Nanobody mutations against a ClpS core domain-containing protein from an uncultured Caudovirales phage

Target, the ClpS core domain-containing protein: MPEIETIVEKETETVQNIKEPEKYQVIFVNDNFTPMEFVVEALMAIFHHTKAAAEKIMIDIHEKGKGTAGVFFYEIAEQKALETTHLARSKGHPLNVEIETV

Starting nanobody, numbered sequentially along the chain: QVQLVESGGGLVQAGGSLRLSCAASGSISRIFYMGWYRQAPGKERELVAAILLGGEIDYADSVKGRFTISRDNAKNTVYLQMNSLKPEDTAVYYCNFVTILSRPRKFTLQDYWGKGTPVTVSS

Backbone model:
């Protein structure tokens, strides 16, 4: 009796691959309006980077157009992305945050 | 296409009350965030109140105890009850919804903003 299932068509049962829980990157997307100081603040306060690490990530975001703020299981990545977006909007910044599989 | 429509603004004397509402039209995905912001002439837009996905509520210090945010999930509508209004509350009030959009291997947070409803509190 199959327990693991996506509903299957028919005669031939297909076993879905059981995957380890996926990890997700929380990505900050560069823009011309969000202050660099805010990006460092968010990386330290929400993602718990040291100032030196946050500054390096901020430089990567500025130079490369985006950068990874952290890697988490989905539920935590979602929470961090929301906290960042809320903080940014509360200070009037349009910072875009994405969540992407590793 | 999602449109946010605010209503309930207007002119009121200090000490009075207003109730703002904001409804989303169209199909909208999972809503992370519903909030109210305001912008007075010559000032930057500021947070007034927000409801996050888990029901956590965040108020600006200046409105705590006077304003109450609430939502009706069935109607995708957020409300702001504004009591004990002060001239300093005069502003255009905007609603903001944040949703999550799924793409292959990617999720994007998407903002929607209303056009604003003016509130004037006379002394």
């Amino acid at each position: 009796m199959p327990e693991i299932e996506t509903i299957v068509e028919k005669e031939t049962e297909t076993v879905q691959n059981i995957k380890e829980p996926e990890k997700y990157q929380v990505i900050f997307v560069n823009d011309n309006f969000t202050p660099m100081e805010f990006v460092v603040e968010a990386l330290m306060a929400i993602f718990h980077h040291t100032k030196a690490a946050a500054e390096k990530i901020m430089i990567d975001i500025h130079e490369k157009g985006k950068g990874t703020a952290g890697v988490f299981f989905y539920e935590i990545a979602e929470q961090k992305a929301l906290e960042t977006t809320h903080l940014a909007r509360s200070k009037g910044h349009p910072l875009n945050v994405e969540i992407e599989t590793v | 296409q999602v449109q946010l429509v605010e209503s309930g603004g207007g002119l009121v004397q200090a000490g009075g009350s207003l109730r703002l509402s904001c409804a989303a039209s169209g199909s909208i995905s999972r809503i992370f965030y519903m909030g109210w912001y305001r912008q007075a002439p010559g000032k930057e837009r500021e947070l007034v109140a927000a409801i996050l996905l888990g029901g956590e509520i965040d108020y600006a210090d200046s409105v705590k105890g006077r304003f109450t945010i609430s939502r009706d999930n069935a109607k995708n509508t957020v409300y702001l009850q504004m009591n004990s209004l002060k001239p300093e509350d005069t502003a255009v009030y905007y609603c903001n919804f944040v949703t999550i959009l799924s793409r292959p291997r990617k999720f994007t947070l998407q903002d929607y903003w209303g056009k604003g409803t003016p509130v004037t509190v006379s002394s």

Every structure and every binding outcome described here was computed by a model; none was measured in an experiment.

1. The starting nanobody was the first current lead, and round 1 placed phenylalanine in place of Asp58 in CDR2. Asp58 had hydrogen-bonded to the target's His86 and packed against it. The mutant came out behind in the prediction, so Asp58 stayed. The model could not place Phe58 with any confidence, so its contacts cannot be read. A plausible reason is that phenylalanine, lacking a polar group on its side chain, cannot replace the hydrogen bond to His86.

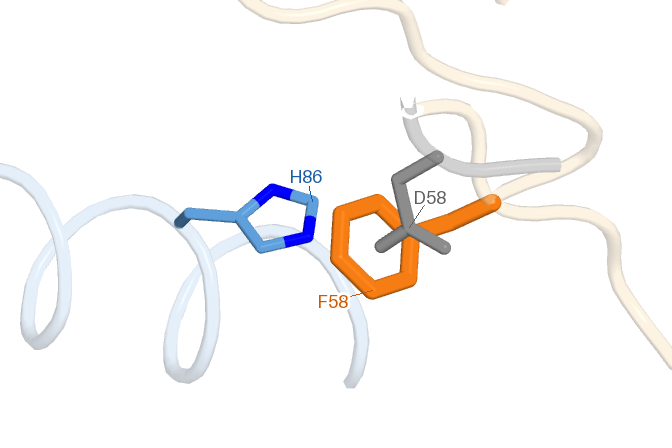
Close-up of phenylalanine in place of the nanobody's Asp58, with the old side chain in gray, the new one in orange and the target's His86 in blue. Throughout, dashed lines are the polar contacts of just the one model drawn; the text follows the consensus of the predictions, so the two can differ.

2. Round 2 turned to CDR1, with leucine in place of Phe32. The phenylalanine had packed on the target's Glu78 and Leu82, neighbours on one helix. Computed binding went up by a large margin, and Leu32 was carried forward into the current lead. The leucine packed on the same two residues. Elsewhere, the binder's Lys106 gained packing on the target's Glu100, and Leu109 gained a backbone-to-backbone hydrogen bond with Val97 while losing its packing on Thr85. Perhaps the smaller, still greasy side chain suits this patch better and lets CDR3 settle differently, though the contacts at position 32 alone do not explain so large a gain.

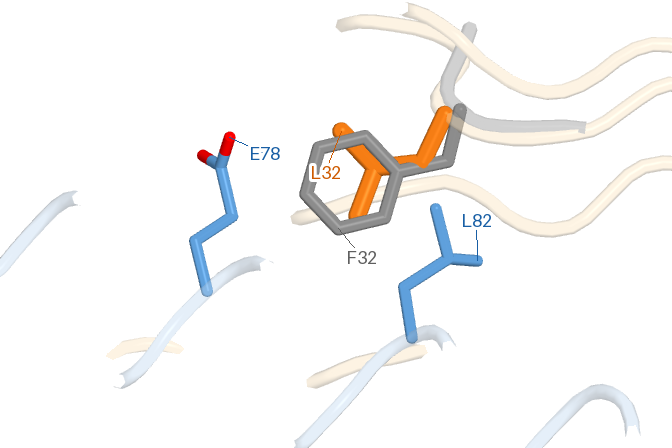
Close-up of leucine in place of the nanobody's Phe32, with the target's Glu78 and Leu82.

3. In round 3 the mutation was glycine in place of Phe107, in CDR3. Phe107 had packed on the target's Tyr24, Tyr74 and Ile99, and its backbone had paired with that of Ile99. The glycine version was a poorer predicted binder, and Phe107 was kept. Gly107 held on to the backbone hydrogen bond but had no side chain to pack on the two tyrosines and the isoleucine. Some new packing appeared elsewhere in CDR3, while Tyr37 lost its packing on the target's Arg89 and Asp58 its hydrogen bond to His86. The likeliest cause is the loss of a large aromatic group from a greasy, aromatic site.

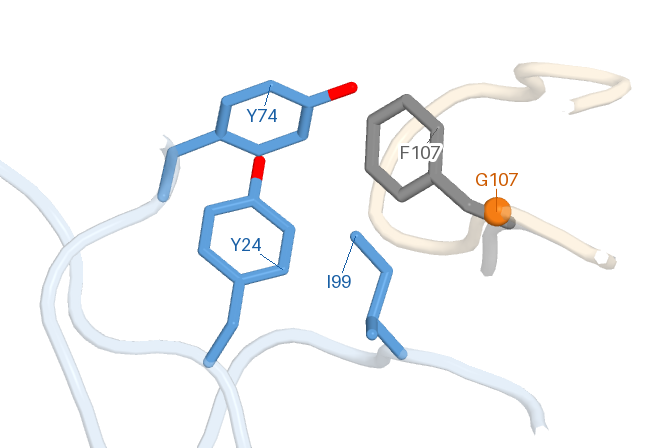
Close-up of glycine in place of the nanobody's Phe107, with the target's Tyr24, Tyr74 and Ile99.

4. Round 4 stayed in CDR3, with proline in place of Leu109. In the current lead this leucine packed on the target's Ala81 and shared a backbone-to-backbone hydrogen bond with Val97. The change was predicted to bind much worse, and it was dropped. Pro109 made only slight contact with Val97. The backbone pairing between the binder's Arg105 and the target's Thr101 disappeared too, as did Leu32's packing on Glu78. Proline restricts the backbone and limits its hydrogen bonding, which probably disturbed the way CDR3 runs along the target's strand.

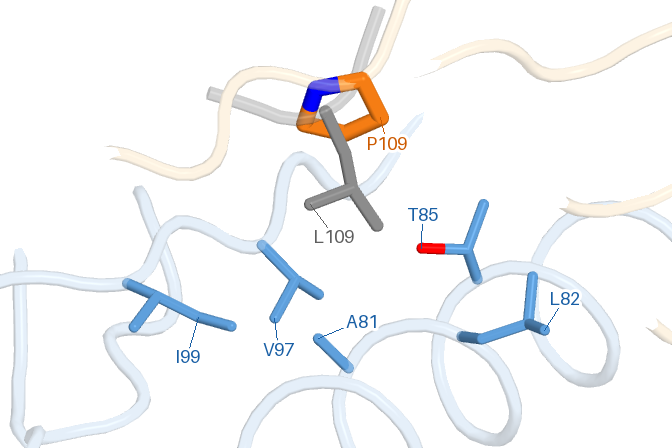
Close-up of proline in place of the nanobody's Leu109, with the target's Ala81, Leu82, Thr85, Val97 and Ile99.

5. Next came tryptophan in place of Lys106, also in CDR3. The lysine had formed a salt bridge with the target's Glu98 and packed on both Glu98 and Glu100. Computed binding went down sharply, leaving the current lead unchanged. Trp106 still packed on Glu100, but its contact with Glu98 was gone, salt bridge included. The backbone of Arg105 gained a hydrogen bond to Thr101, evidently without making up the difference. Between two glutamates, an uncharged side chain probably cannot do the work of a positive one.

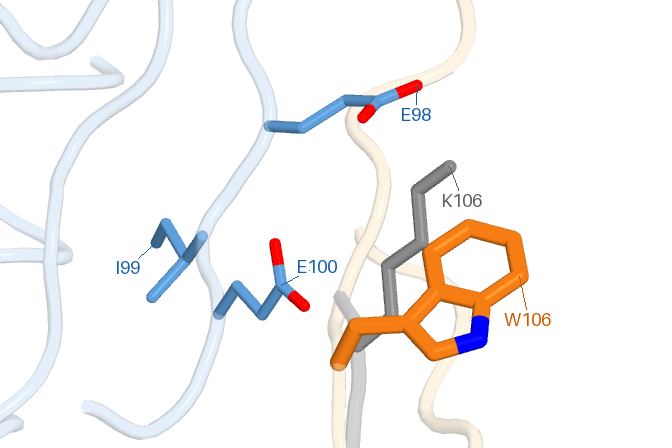
Close-up of tryptophan in place of the nanobody's Lys106, with the target's Glu98, Ile99 and Glu100.

6. Round 6 returned to CDR1, with valine in place of Tyr33. The tyrosine had packed on the target's Leu82 and His86 and hydrogen-bonded to His86. Despite those contacts, the valine version was by far the better predicted binder, and Val33 joined Leu32 in the current lead. Val33 kept the packing on Leu82 but not the contacts with His86. Meanwhile the binder's Tyr37 packed on the target's Ser90 and its side chain hydrogen-bonded to that residue's backbone. One reading is that the smaller side chain relieved crowding and let its neighbours sit closer, but the contact list does not prove it.

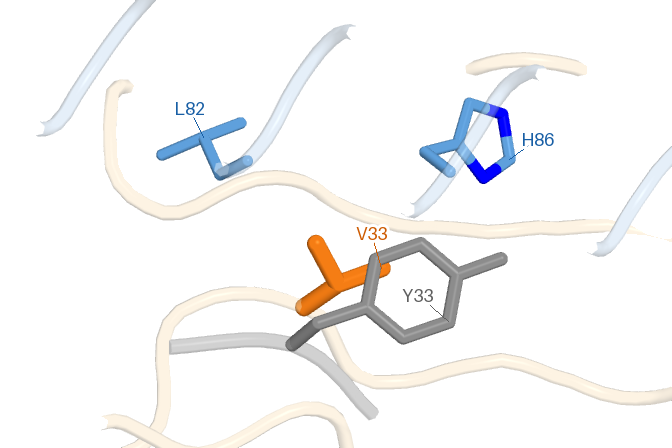
Close-up of valine in place of the nanobody's Tyr33, with the target's Leu82 and His86.

7. Isoleucine in place of Leu53, in CDR2, was the mutation in round 7. Leu53 sat at the margin of the interface, making only light contact with the target's Glu78 and Leu82. The prediction hardly moved, and Leu53 was retained. Ile53 touched Leu82 just as lightly, and the neighbouring Leu52 lost its packing on His86. Swapping one greasy side chain for another of equal size, where little contact is made, would be expected to matter little.

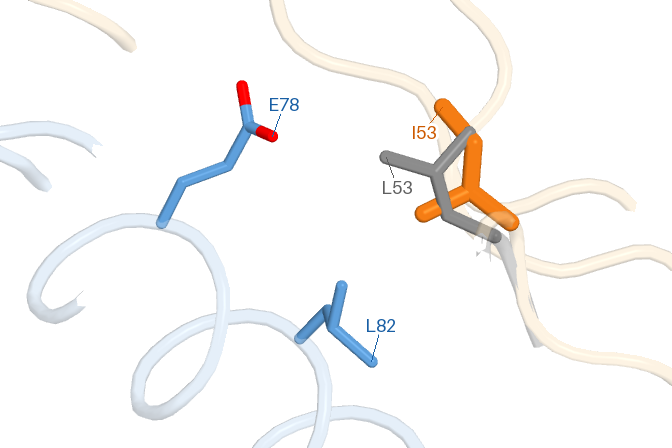
Close-up of isoleucine in place of the nanobody's Leu53, with the target's Glu78 and Leu82.

8. Round 8 tested aspartate in place of Ala50, at the start of CDR2. The alanine made only slight contact with the target's His86. This mutant was predicted to bind far worse, so Ala50 remained. Asp50 did hydrogen-bond to His86 and pack on it, yet the binder's Leu47 and Leu52 lost their packing on that histidine, and Asp58 lost its hydrogen bond to it. The larger side chain seems to have taken His86 at its neighbours' expense.

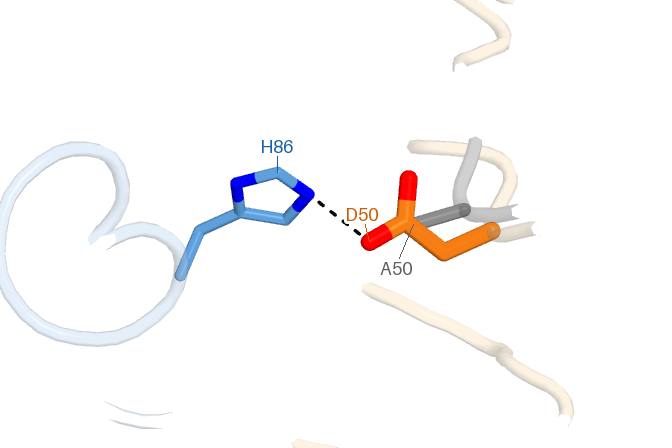
Close-up of aspartate in place of the nanobody's Ala50, with the target's His86.

9. The same position was tried again in round 9, now with isoleucine in place of Ala50 and its slight contact with His86. Once more the mutant fell far behind in the prediction, and the current lead stood. Ile50 touched His86 no more than alanine had. Around it, Tyr37 lost its hydrogen bond to the backbone of the target's Ser90, Leu47 its packing on Ser90, and Leu52 its packing on Leu82. Since this side chain is greasy rather than charged, added bulk is the likelier common problem.

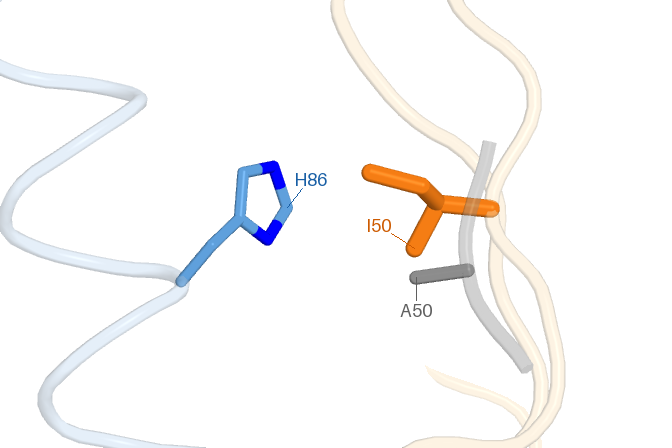
Close-up of isoleucine in place of the nanobody's Ala50, with the target's His86.

10. Round 10 put phenylalanine in place of Leu32, restoring the starting residue at that position while Val33 stayed. Leu32 packed on the target's Glu78 and Leu82. The reversal made a poorer predicted binder, and Leu32 was kept. Phe32 packed on the same pair, and Ile100 and Leu109 in CDR3 gained packing on the helix. Against that, Arg30 lost its salt bridge with Glu78, Val33 its packing on Leu82, and Tyr37 its hydrogen bond to the backbone of Ser90. The bulkier ring probably displaces useful neighbours.

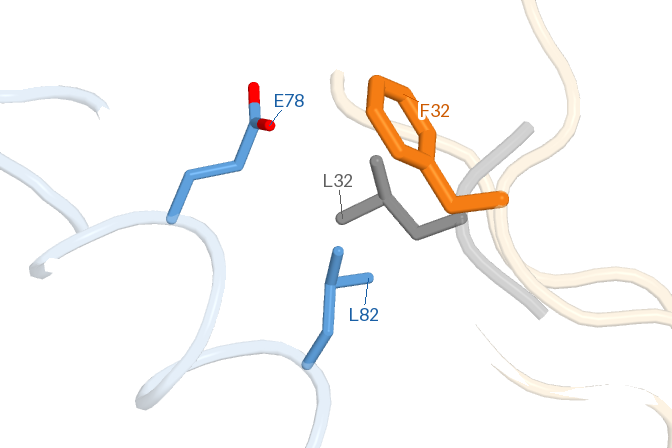
Close-up of phenylalanine in place of the nanobody's Leu32, with the target's Glu78 and Leu82.

11. Asparagine in place of Arg105, in CDR3, followed in round 11. Arg105 packed on the target's Thr101 and paired with it backbone to backbone. Computed binding was essentially unchanged, so the arginine stayed. Asn105 lost both contacts and only grazed Glu100. The model apparently gives little weight to this end of the strand, at least while the rest of CDR3 holds.

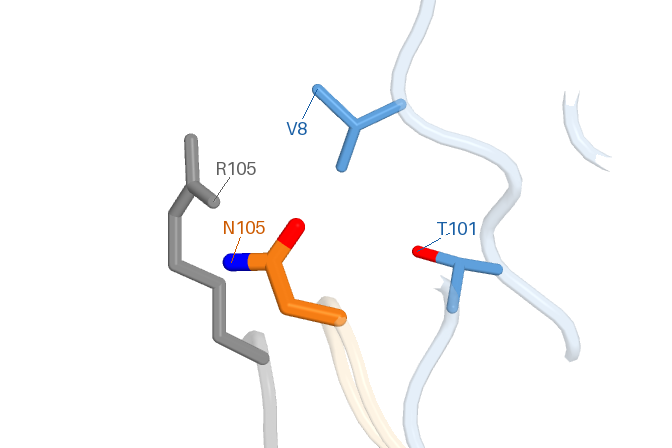
Close-up of asparagine in place of the nanobody's Arg105, with the target's Val8 and Thr101.

12. Round 12 went back to CDR2 with glutamate in place of Asp58, which hydrogen-bonded to the target's His86. The two versions were level in the prediction, and aspartate was retained. Glu58 kept the hydrogen bond. Val33 gained packing on His86, while Leu52 lost its own. Glutamate carries the same charge on a slightly longer side chain, which probably explains why it could stand in.

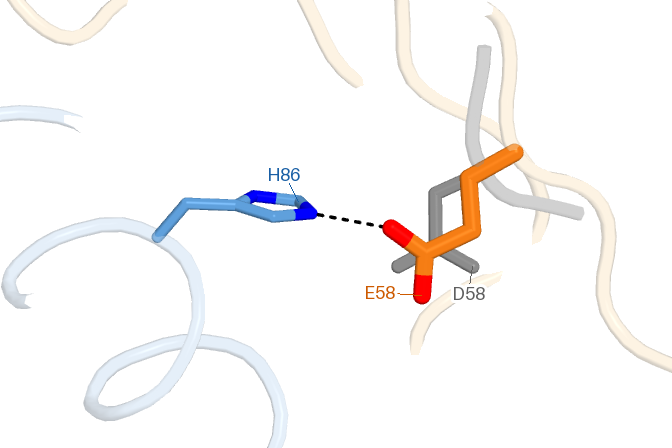
Close-up of glutamate in place of the nanobody's Asp58, with the target's His86.

13. In round 13, arginine was placed in place of Leu53, the CDR2 residue in light contact with the target's Glu78 and Leu82. No real difference in computed binding resulted, and Leu53 stayed. Arg53 formed a salt bridge with Glu78, and the binder's Arg30 gained a hydrogen bond to Tyr74. Because Arg30 already paired with Glu78 in the current lead, a second positive partner may add little.

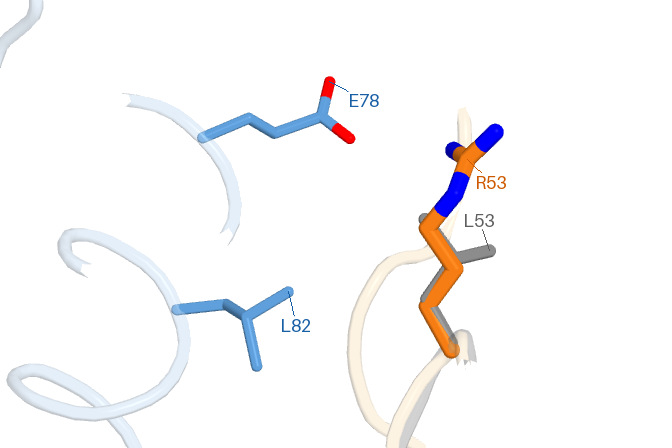
Close-up of arginine in place of the nanobody's Leu53, with the target's Glu78 and Leu82.

14. Leucine in place of Ala50 was the mutation in round 14, against an alanine that just touched the target's His86. It was a much poorer predicted binder and was not kept. Leu50 packed on His86, but Leu47 lost its packing there, Leu52 lost its packing on Leu82, and Tyr37 lost its hydrogen bond to the backbone of Ser90. As with isoleucine, greasy bulk seems to cost more in neighbouring contacts than it brings.

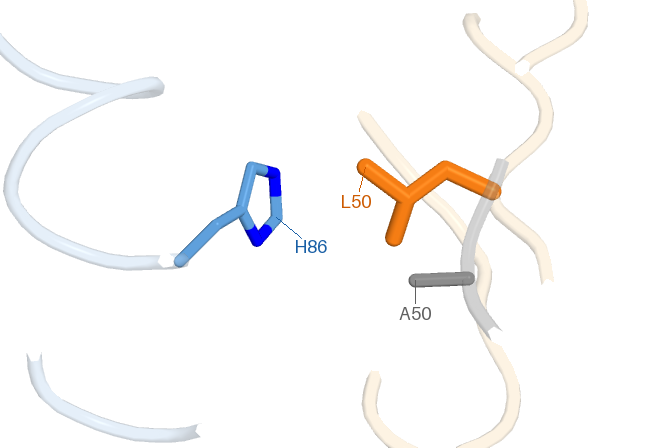
Close-up of leucine in place of the nanobody's Ala50, with the target's His86.

15. Round 15 exchanged one positive residue for another, arginine in place of Lys106. The lysine formed a salt bridge with the target's Glu98 and packed on Glu98 and Glu100. The prediction came out about even, and lysine remained. Arg106 formed salt bridges with both glutamates, but it also lay near the target's Lys66, a like charge. That repulsion may offset the extra salt bridge.

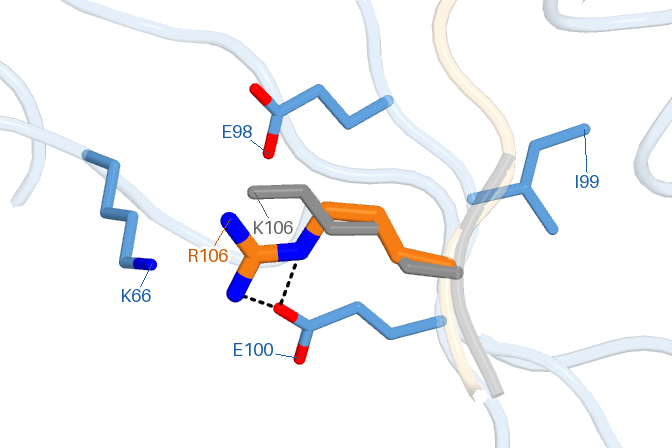
Close-up of arginine in place of the nanobody's Lys106, with the target's Lys66, Glu98, Ile99 and Glu100.

16. Round 16 tried serine in place of Arg105, which packed on the target's Thr101 and paired with its backbone. Again computed binding held steady, and the current lead was unchanged. Ser105 made only faint contact with Glu100 and Thr101, and the backbone pairing was lost. As with asparagine, a small polar residue appears to be tolerated here.

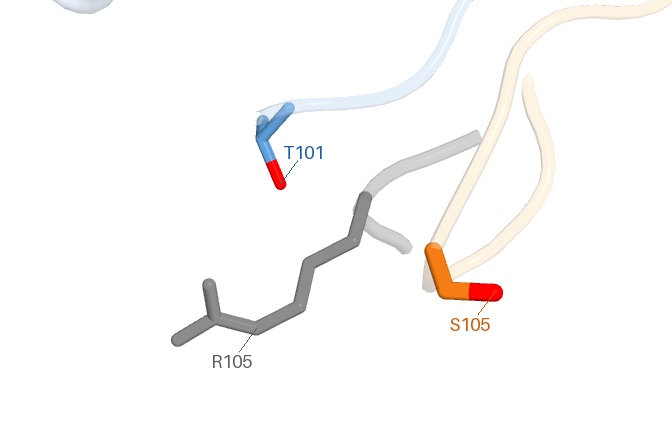
Close-up of serine in place of the nanobody's Arg105, with the target's Thr101.

17. Round 17 introduced serine in place of Ala50, the smallest enlargement tried at this position, where alanine only brushed the target's His86. Even so, the mutant was predicted to bind far worse, and Ala50 stayed. Ser50 hydrogen-bonded to His86, but Asp58 lost its hydrogen bond to the same histidine, Leu52 its packing there, and Tyr37 its hydrogen bond to the backbone of Ser90. Space at this position seems very tight, and a new polar contact does not repay the disturbance.

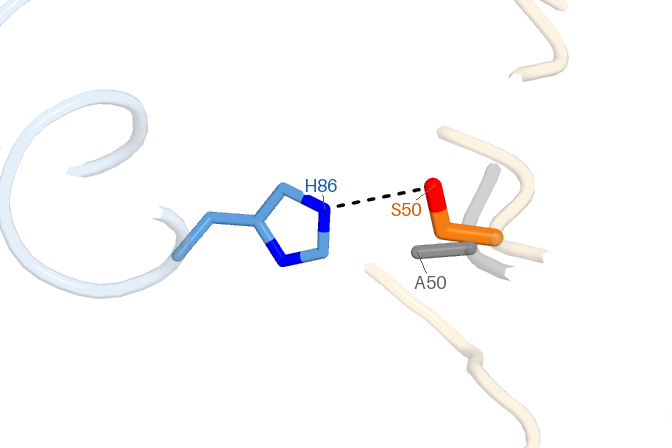
Close-up of serine in place of the nanobody's Ala50, with the target's His86.

The best design overall was therefore the one from round 6, which differs from the start by leucine at position 32 and valine at position 33. It is predicted to bind far better than the starting nanobody.

Final nanobody: QVQLVESGGGLVQAGGSLRLSCAASGSISRILVMGWYRQAPGKERELVAAILLGGEIDYADSVKGRFTISRDNAKNTVYLQMNSLKPEDTAVYYCNFVTILSRPRKFTLQDYWGKGTPVTVSS

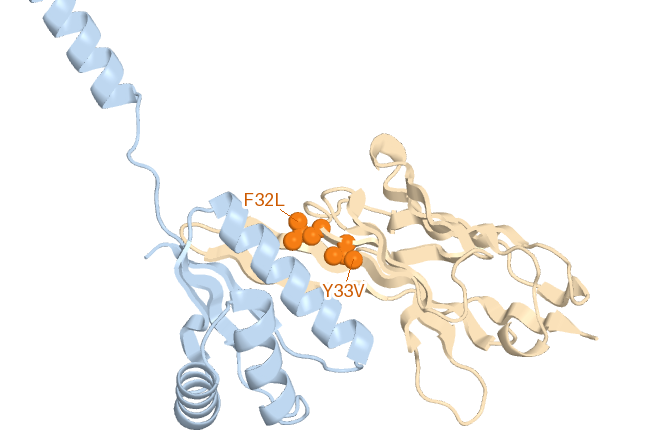
The whole final complex, with the target in pale blue, the nanobody in pale orange and the side chains that differ from the start shown as orange spheres.

What this target wants from a binder, as far as these predictions go, is a compact, greasy CDR1 and CDR2 against its helix and a well-ordered CDR3 along its strand. On the helix, around Glu78, Leu82 and His86, the predictions favor leucine over phenylalanine at position 32, a preference seen both before and after position 33 changed. They favor valine over tyrosine at position 33, even at the cost of a hydrogen bond. Position 50 should stay alanine: aspartate, isoleucine, leucine and serine were all much worse, and each disturbed neighbouring contacts. Position 58 favors an acidic side chain that can hydrogen-bond to His86; aspartate and glutamate were equivalent, while phenylalanine was worse.

Along the strand from Val97 to Thr101, position 106 wants a positive charge facing Glu98 and Glu100. Lysine and arginine served equally well, and tryptophan did not. Position 107 favors phenylalanine, set among Tyr24, Tyr74 and Ile99, though only glycine was tried against it. Proline should be avoided at position 109, but that single test cannot separate the loss of leucine's side chain from the effect on the backbone.

Positions 53 and 105 tolerated every change tried, so they offer room to adjust other properties. Arg30 with Glu78, and Asp111 with Arg89, form salt bridges in the final model; neither binder residue was mutated, so their importance is inferred from contacts alone. The broader lesson is that a new contact is no guarantee of better predicted binding: at position 50, it repeatedly came with the loss of others nearby.